User: The target is the DRBM domain of ribonuclease 3 from Phocaeicola vulgatus: NFKSKLIEWSQKNRFEVTFELITQSHDQGYNPTFESEVLVEGISGGKGTGYSKKESQQMAARVALGKIKN

The starting design is a 124-residue nanobody: EVQLVESGGGLVQPGGSLRLSCAASGFTVSSYIMSWVRQAPGKGLEWIGRISPIGNTGYNPSLESLVTISRDNSKNTLYLQMNSLRAEDTATYYCARSKENIFYAGNFYYMDVWGQGTTVTVSS

Structure prediction before any mutation:
């Protein structure tokens, strides 16, 4: 679970992580799409899309996890 | 032109305190994760700590009790306060701007702007 991994990392390192829903849309296929952005200390960590708010947050967190460079 | 210039270094006695400054031009310091880094003579780079756009700080655990990072946004300037200085704190001190490293700022590869450094010598 990408969101859980990011939150665990942020708690260990005392980073503030927030998620924002950017867009929510409907299409003719009855599959609404969601786009979320994750902010880490006020900096965009990434954006993600999905068929639920939860999925879009997971995808945004995946992008942010790829930017953790130790 | 993007530039960082450190100042405030010099000779200080053991147990003393010193505040270093890092003046930025060409960009807004509060838009980036900014770090202080030092290099003792003959040694590698050692990350000291960071300050984020929202003002949160994080430090190297081995230095956390000795240092404080702050920022004055009106002067576009970072500060490093050092206390209880020891001979082993003798080093060149740099400020650096993180490029793509949005979290832990200990990876020097992702710091894209560096100052020239200011030298601190702790000696009797």
């Amino acid at each position: 679970n990408f969101k859980s991994k990011l939150i665990e990392w942020s708690q260990k390192n005392r980073f503030e992580v927030t998620f924002e829903l950017i867009t929510q849309s409907h299409d003719q296929g009855y599959n609404p799409t969601f786009e979320s952005e994750v902010l880490v200390e006020g900096i965009s960590g990434g954006k993600g899309t999905g068929y639920s708010k939860k999925e879009s947050q997971q995808m945004a967190a995946r992008v942010a996890l790829g930017k953790i460079k130790n | 032109e993007v530039q960082l210039v450190e100042s405030g270094g010099g000779l200080v006695q053991p147990g003393g305190s010193l505040r270093l400054s890092c003046a930025a031009s060409g960009f807004t310091v509060s838009s980036y994760i900014m770090s202080w880094v030092r290099q003792a003579p003959g040694k590698g780079l050692e990350w000291i700590g960071r300050i984020s756009p929202i003002g949160n700080t994080g430090y190297n655990p081995s230095l956390e009790s000795l240092v404080t990072i702050s920022r004055d946004n009106s002067k576009n300037t970072l500060y490093l306060q050092m206390n209880s200085l020891r001979a082993e704190d003798t080093a060149t001190y740099y400020c650096a701007r993180s490029k793509e490293n949005i979290f832990y700022a200990g990876n020097f590869y992702y710091m894209d702007v560096w100052g020239q450094g200011t030298t601190v010598t702790v000696s009797s």

How does it sit on the target?

Reply: With each chain numbered sequentially, the nanobody's I33 in CDR1 rests against target I43. In CDR2, R50 hydrogen-bonds to the backbone of target N13 and lies against F15, S52 and N56 hydrogen-bond to target E41, P53 meets target I43, and I54 touches target E16 and E41. In CDR3, F103 nestles against target W9, V40 and K67, while Y110 leans on target K69. The structures are computed rather than measured, so every effect on binding is a prediction.

User: Judge the A105V variant: does binding to the target drop?

Reply: No, predicted binding climbs, and this becomes the working design. Alanine at this CDR3 position has no lasting contact, whereas valine reaches target N13 and F15. Its branched, nonpolar side chain probably covers surface that alanine leaves open.

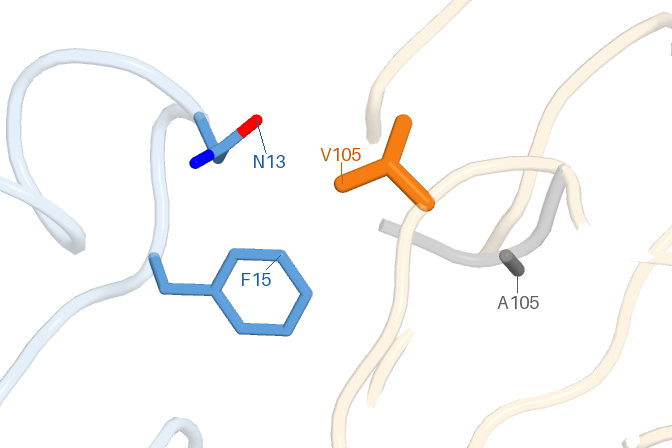
A105V beside target N13 and F15, with the old binder laid onto the new pose, the old side chain gray, the new one orange and target residues blue. In every panel, a dashed line is a polar contact in that particular model; the text counts only contacts that most of the models share.

User: Does I33V bring about stronger binding than the working design has?

Reply: No, predicted binding weakens sharply. Isoleucine in CDR1 touches target I43, but with valine the nanobody has no reliable placement. Valine is just one carbon smaller, which suggests that reach matters here.

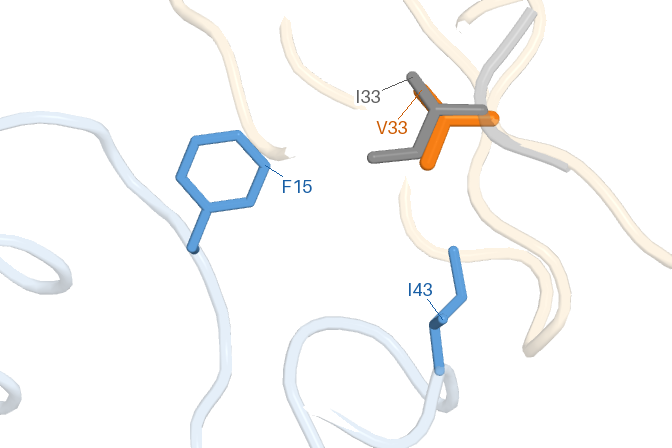
I33V with target F15 and I43.

User: Does I54P strengthen the nanobody's hold on the target?

Reply: No, the modelled hold gets much weaker. Isoleucine lies against target E16 and E41, and the proline variant finds no convincing fit. Proline restricts the backbone and removes its amide hydrogen, so it may distort CDR2 as well as give up contact.

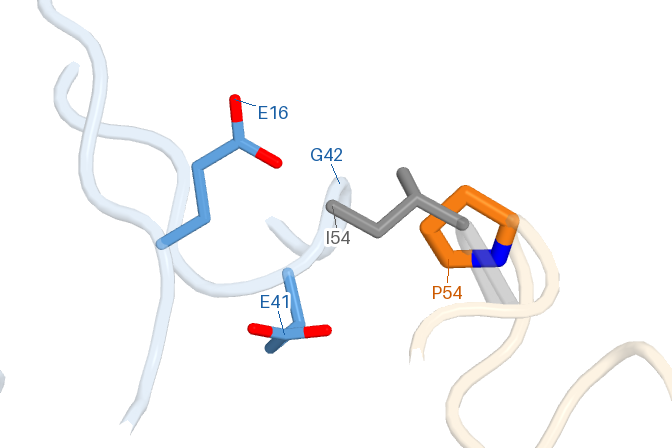
I54P near target E16, E41 and G42.

User: Judge F103S: does binding drop?

Reply: Yes, it is predicted to drop steeply. In the working design, this CDR3 residue sits among target W9, V40, I43, G45 and K67, and forms backbone-to-backbone hydrogen bonds with target K67 and K69. Serine leaves the complex uncertain, probably because a small polar group cannot fill that largely nonpolar pocket.

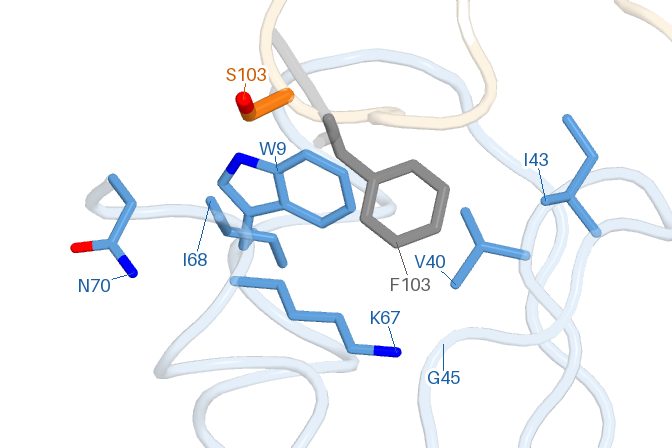
F103S among target W9, V40, I43, G45 and K67.

User: Does Y110R give stronger binding than the working design?

Reply: No, computed binding weakens. The CDR3 tyrosine rests on target K69, while the arginine variant has no dependable pose. A ring can lie along lysine's hydrocarbon stem, whereas another positive charge may be repelled.

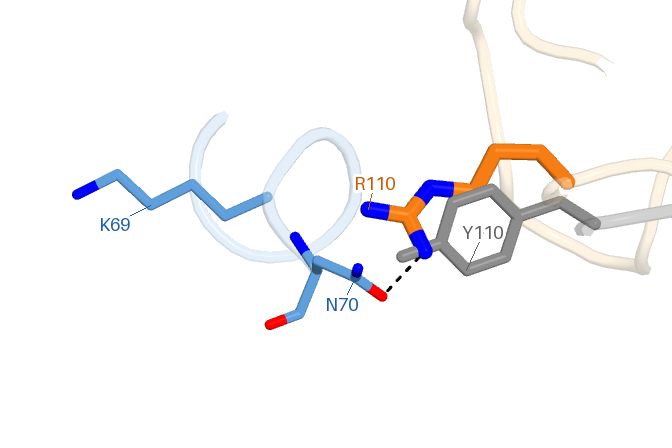
Y110R beside target K69 and N70.

User: Does Y110D strengthen the hold?

Reply: No, predicted binding gets weaker again. Aspartate could in principle pair with target K69, yet no clear arrangement emerges. Since both charges fare worse, tyrosine's broad contact with that lysine seems to be what counts.

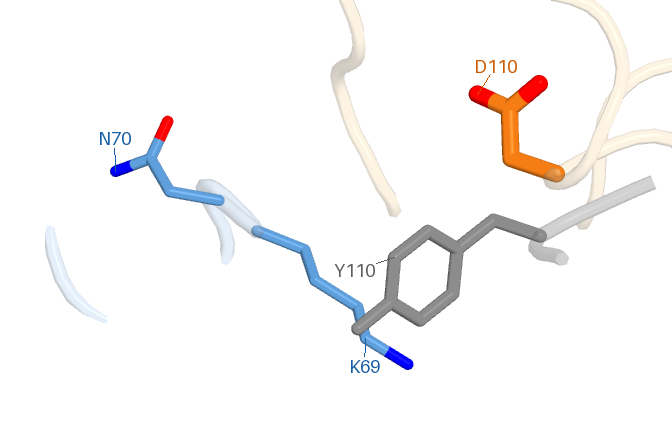
Y110D beside target K69 and N70.

User: Consider N56K: does binding drop?

Reply: Yes, modelled binding drops. In the working design, this CDR2 asparagine hydrogen-bonds to target E16 and E41, and with lysine the docking becomes uncertain. Although a positive charge looks suited to two glutamates, the shorter amide probably fits their geometry better.

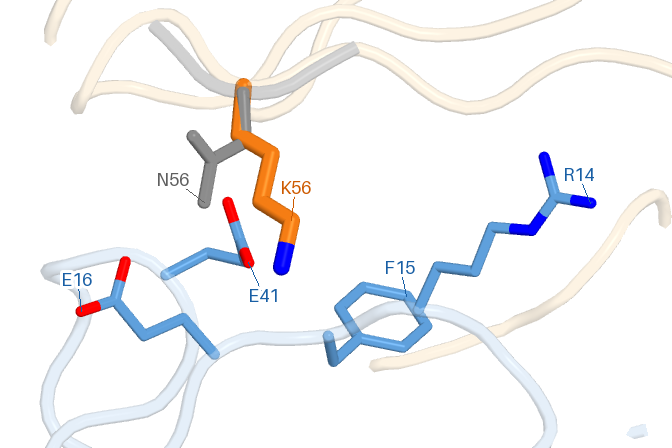
N56K near target R14, F15, E16 and E41.

User: Does I102V bring about stronger binding?

Reply: Yes, stronger binding is predicted, and I102V joins A105V in the working design. Both side chains touch target K69 from CDR3, so the contacts do not explain the gain.

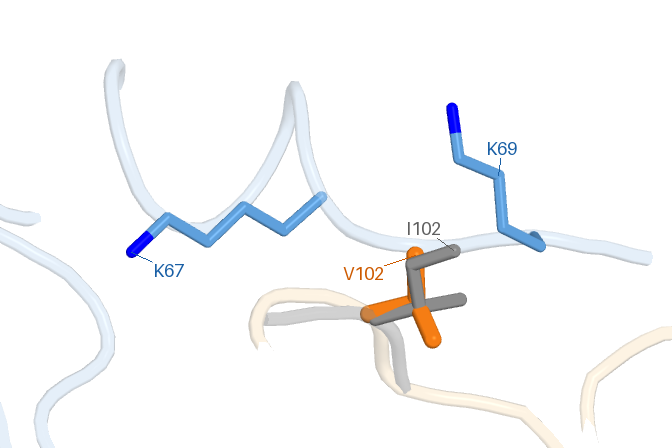
I102V with target K67 and K69.

User: Does S31V strengthen how the nanobody holds on?

Reply: No, expected binding stays roughly where it was, and serine is kept. Either residue only grazes target I43, so this CDR1 position appears too peripheral for added nonpolar surface to help.

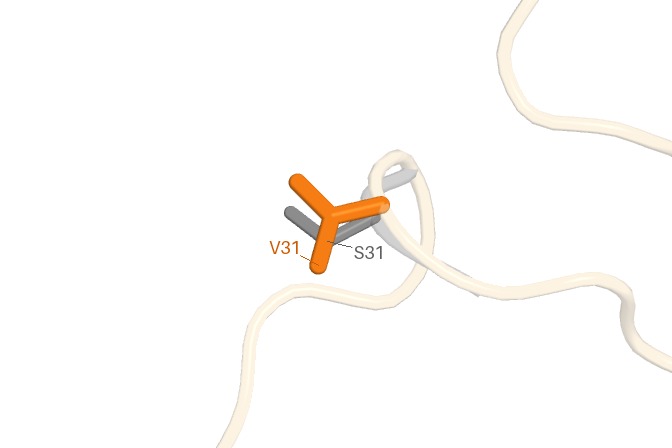
S31V, with no target residue close enough to be drawn.

User: Judge the I33M variant: does binding drop?

Reply: No, it holds steady in the prediction, and isoleucine stays. Methionine keeps the contact with target I43 and also reaches F15 and E41, but the nanobody's R50 loses its hydrogen bond to the backbone of target R14. The gain and loss may cancel.

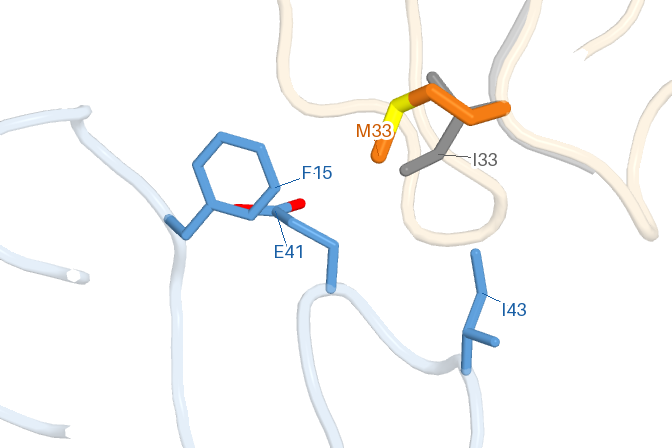
I33M with target F15, E41 and I43.

User: Does N101E bind more strongly than the working design?

Reply: No, predicted binding weakens greatly. Asparagine and glutamate at this CDR3 position both merely brush target K67, so the contacts leave the loss unexplained. A nearby lysine is no guarantee that an acidic residue helps.

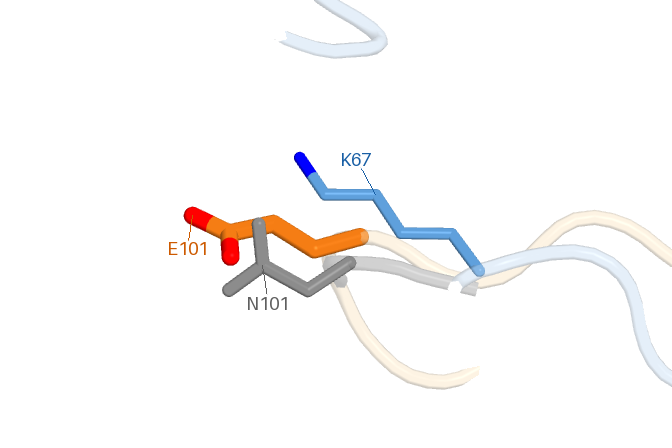
N101E near target K67.

User: Does V105E tighten the hold?

Reply: No, the computed hold gets far weaker. Valine lies against target N13 and F15, whereas glutamate yields no trustworthy complex. Burying a charge beside the phenylalanine ring is probably costly, in keeping with a preference for nonpolar contact here.

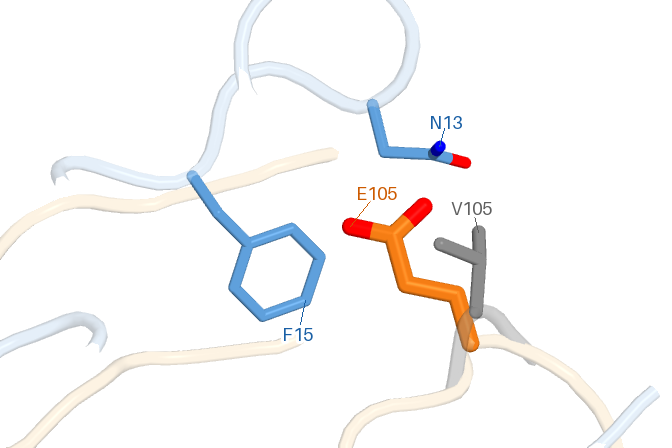
V105E beside target N13 and F15.

User: Take N101G: does binding drop?

Reply: No, predicted binding holds steady, and asparagine is retained. Glycine has the same glancing contact with target K67, which suggests that the asparagine side chain adds little to the interface.

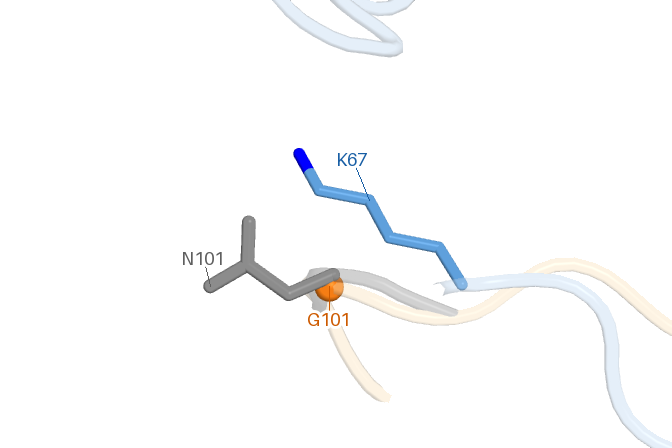
N101G near target K67.

User: Does F103G bring about stronger binding?

Reply: No, modelled binding weakens severely. Without the ring that sits against target W9, V40 and I43, the nanobody has no well-defined position. As with serine, the pocket is presumably left empty, and glycine may also loosen CDR3.

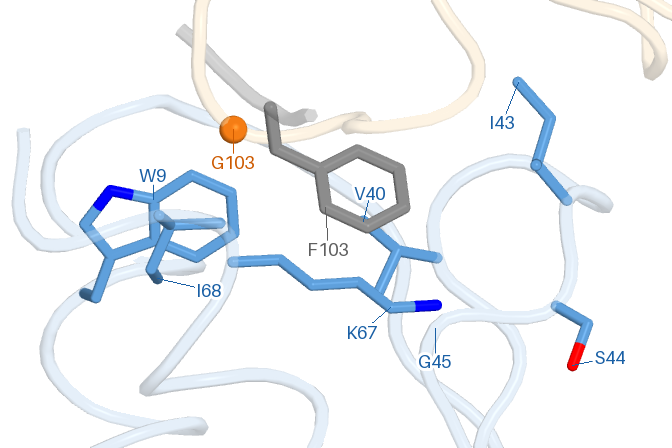
F103G among target W9, V40, I43, K67 and I68.

User: Does R50M strengthen the grip on the target?

Reply: No, the predicted grip gets much weaker. In the working design, this CDR2 arginine lies against target F15 and hydrogen-bonds to the backbone of N13 and R14. Methionine gives no reliable fit, likely because its side chain offers length but cannot donate those bonds.

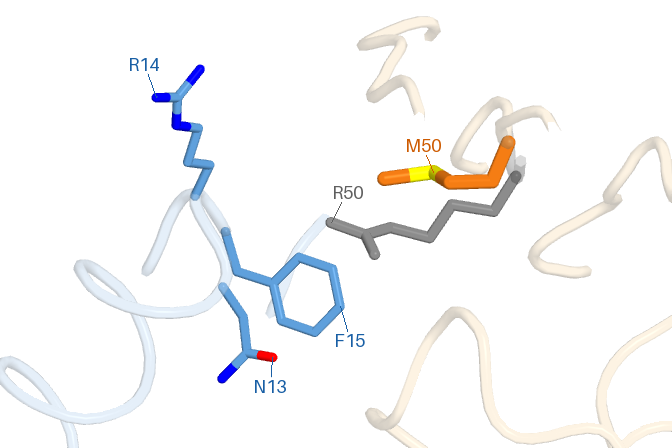
R50M with target N13, R14 and F15.

User: Judge F103Y: does binding drop?

Reply: Yes, computed binding drops, though less than with serine or glycine. Tyrosine keeps the backbone hydrogen bonds and the contacts with target W9, V40 and K67, but trades I43 and G45 for I68. The nanobody's V105 also loses touch with target F15. The added hydroxyl seems to make the ring sit less comfortably.

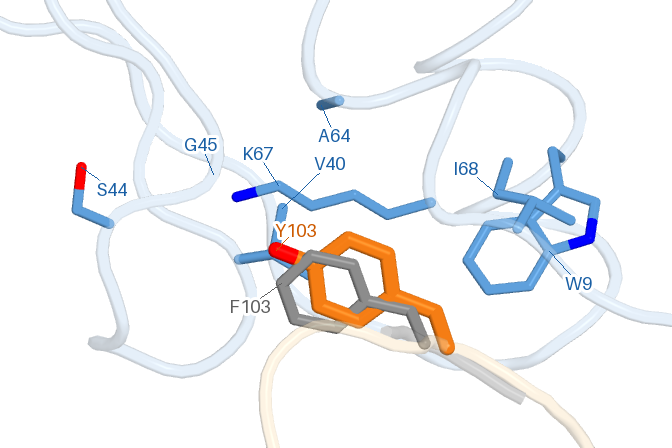
F103Y among target W9, V40, G45, K67 and I68.

User: Does I54D yield stronger binding than the working design?

Reply: No, binding is expected to weaken sharply. Isoleucine rests against target E16 and E41, while aspartate leaves the placement unresolved. It probably sacrifices nonpolar contact and repels both glutamates.

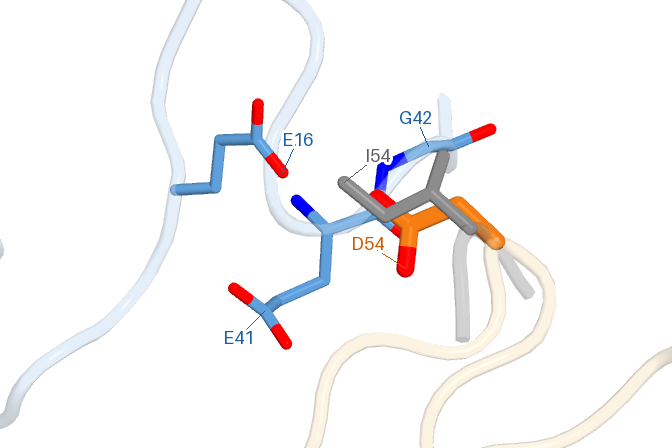
I54D near target E16, E41 and G42.

User: Does N101F strengthen the hold?

Reply: No, predicted binding gets far weaker. Where asparagine only skims target K67, phenylalanine presses against target V40, I43, S44, G45, A64, K67 and I68. The nanobody shifts, and its F103 picks up target F15 and E41. Meanwhile, its R50 loses the hydrogen bonds to target N13 and R14, and its N56 loses the one to target E16. The new ring may compete for the pocket that F103 occupies, pulling CDR2 out of alignment.

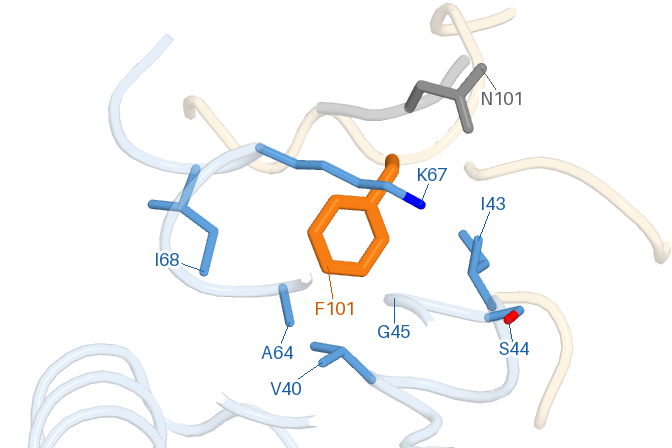
N101F among target V40, I43, S44, G45, A64, K67 and I68.

User: Judge the Y104S variant: does binding drop?

Reply: No, predicted binding climbs, and the working design takes this substitution. Serine touches target K69 as tyrosine does, while the nanobody's I33 gains contact with target F15 and its F103 with target I68. A smaller residue in this part of CDR3 may let the surrounding interface settle closer.

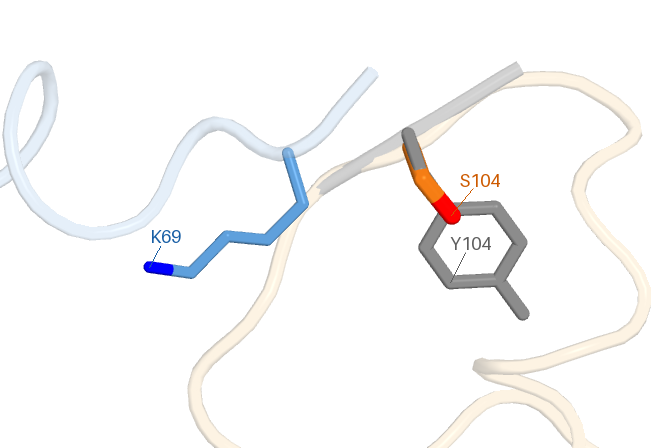
Y104S beside target K69.

User: Which design is best overall?

Reply: The one carrying A105V, I102V and Y104S. It is predicted to bind far better than the starting design, with a confidently modelled interface that also includes a hydrogen bond from its N107 to the backbone of target N70.

Its sequence is: EVQLVESGGGLVQPGGSLRLSCAASGFTVSSYIMSWVRQAPGKGLEWIGRISPIGNTGYNPSLESLVTISRDNSKNTLYLQMNSLRAEDTATYYCARSKENVFSVGNFYYMDVWGQGTTVTVSS

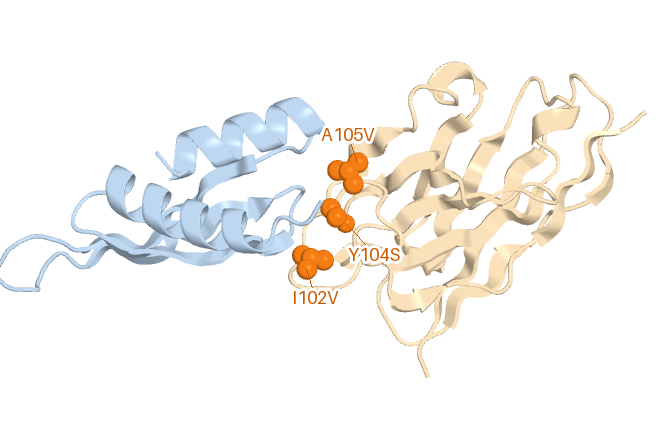
The whole final complex, with the target pale blue, the nanobody pale orange and the side chains changed by I102V, Y104S and A105V as orange spheres.

User: What does this target want from a binder?

Reply: The predictions favor phenylalanine at nanobody position 103, filling the pocket around target W9, V40 and I43 while its backbone pairs with target K67 and K69. Around it, they favor compact residues: valine at 102 and serine at 104 against target K69, and valine at 105 against target N13 and F15. Tyrosine at 110 suits target K69 better than either charged residue tried.

In the other loops, they favor arginine at 50 to bond with the target backbone, the short polar side chains of S52 and N56 at target E41, and isoleucine at 54 against target E16 and E41. Position 33 appears to need a nonpolar residue with the reach of isoleucine or methionine.

They argue against shrinking or hydroxylating the ring at 103, shortening 33, proline at 54, lysine at 56, and acidic residues at 54, 101 or 105. They also disfavor a bulky ring at 101, whose added contacts come with the loss of CDR2 hydrogen bonds. Across these variants, predicted binding benefits more from a close fit that preserves those bonds than from placing an opposite charge beside a charged target residue.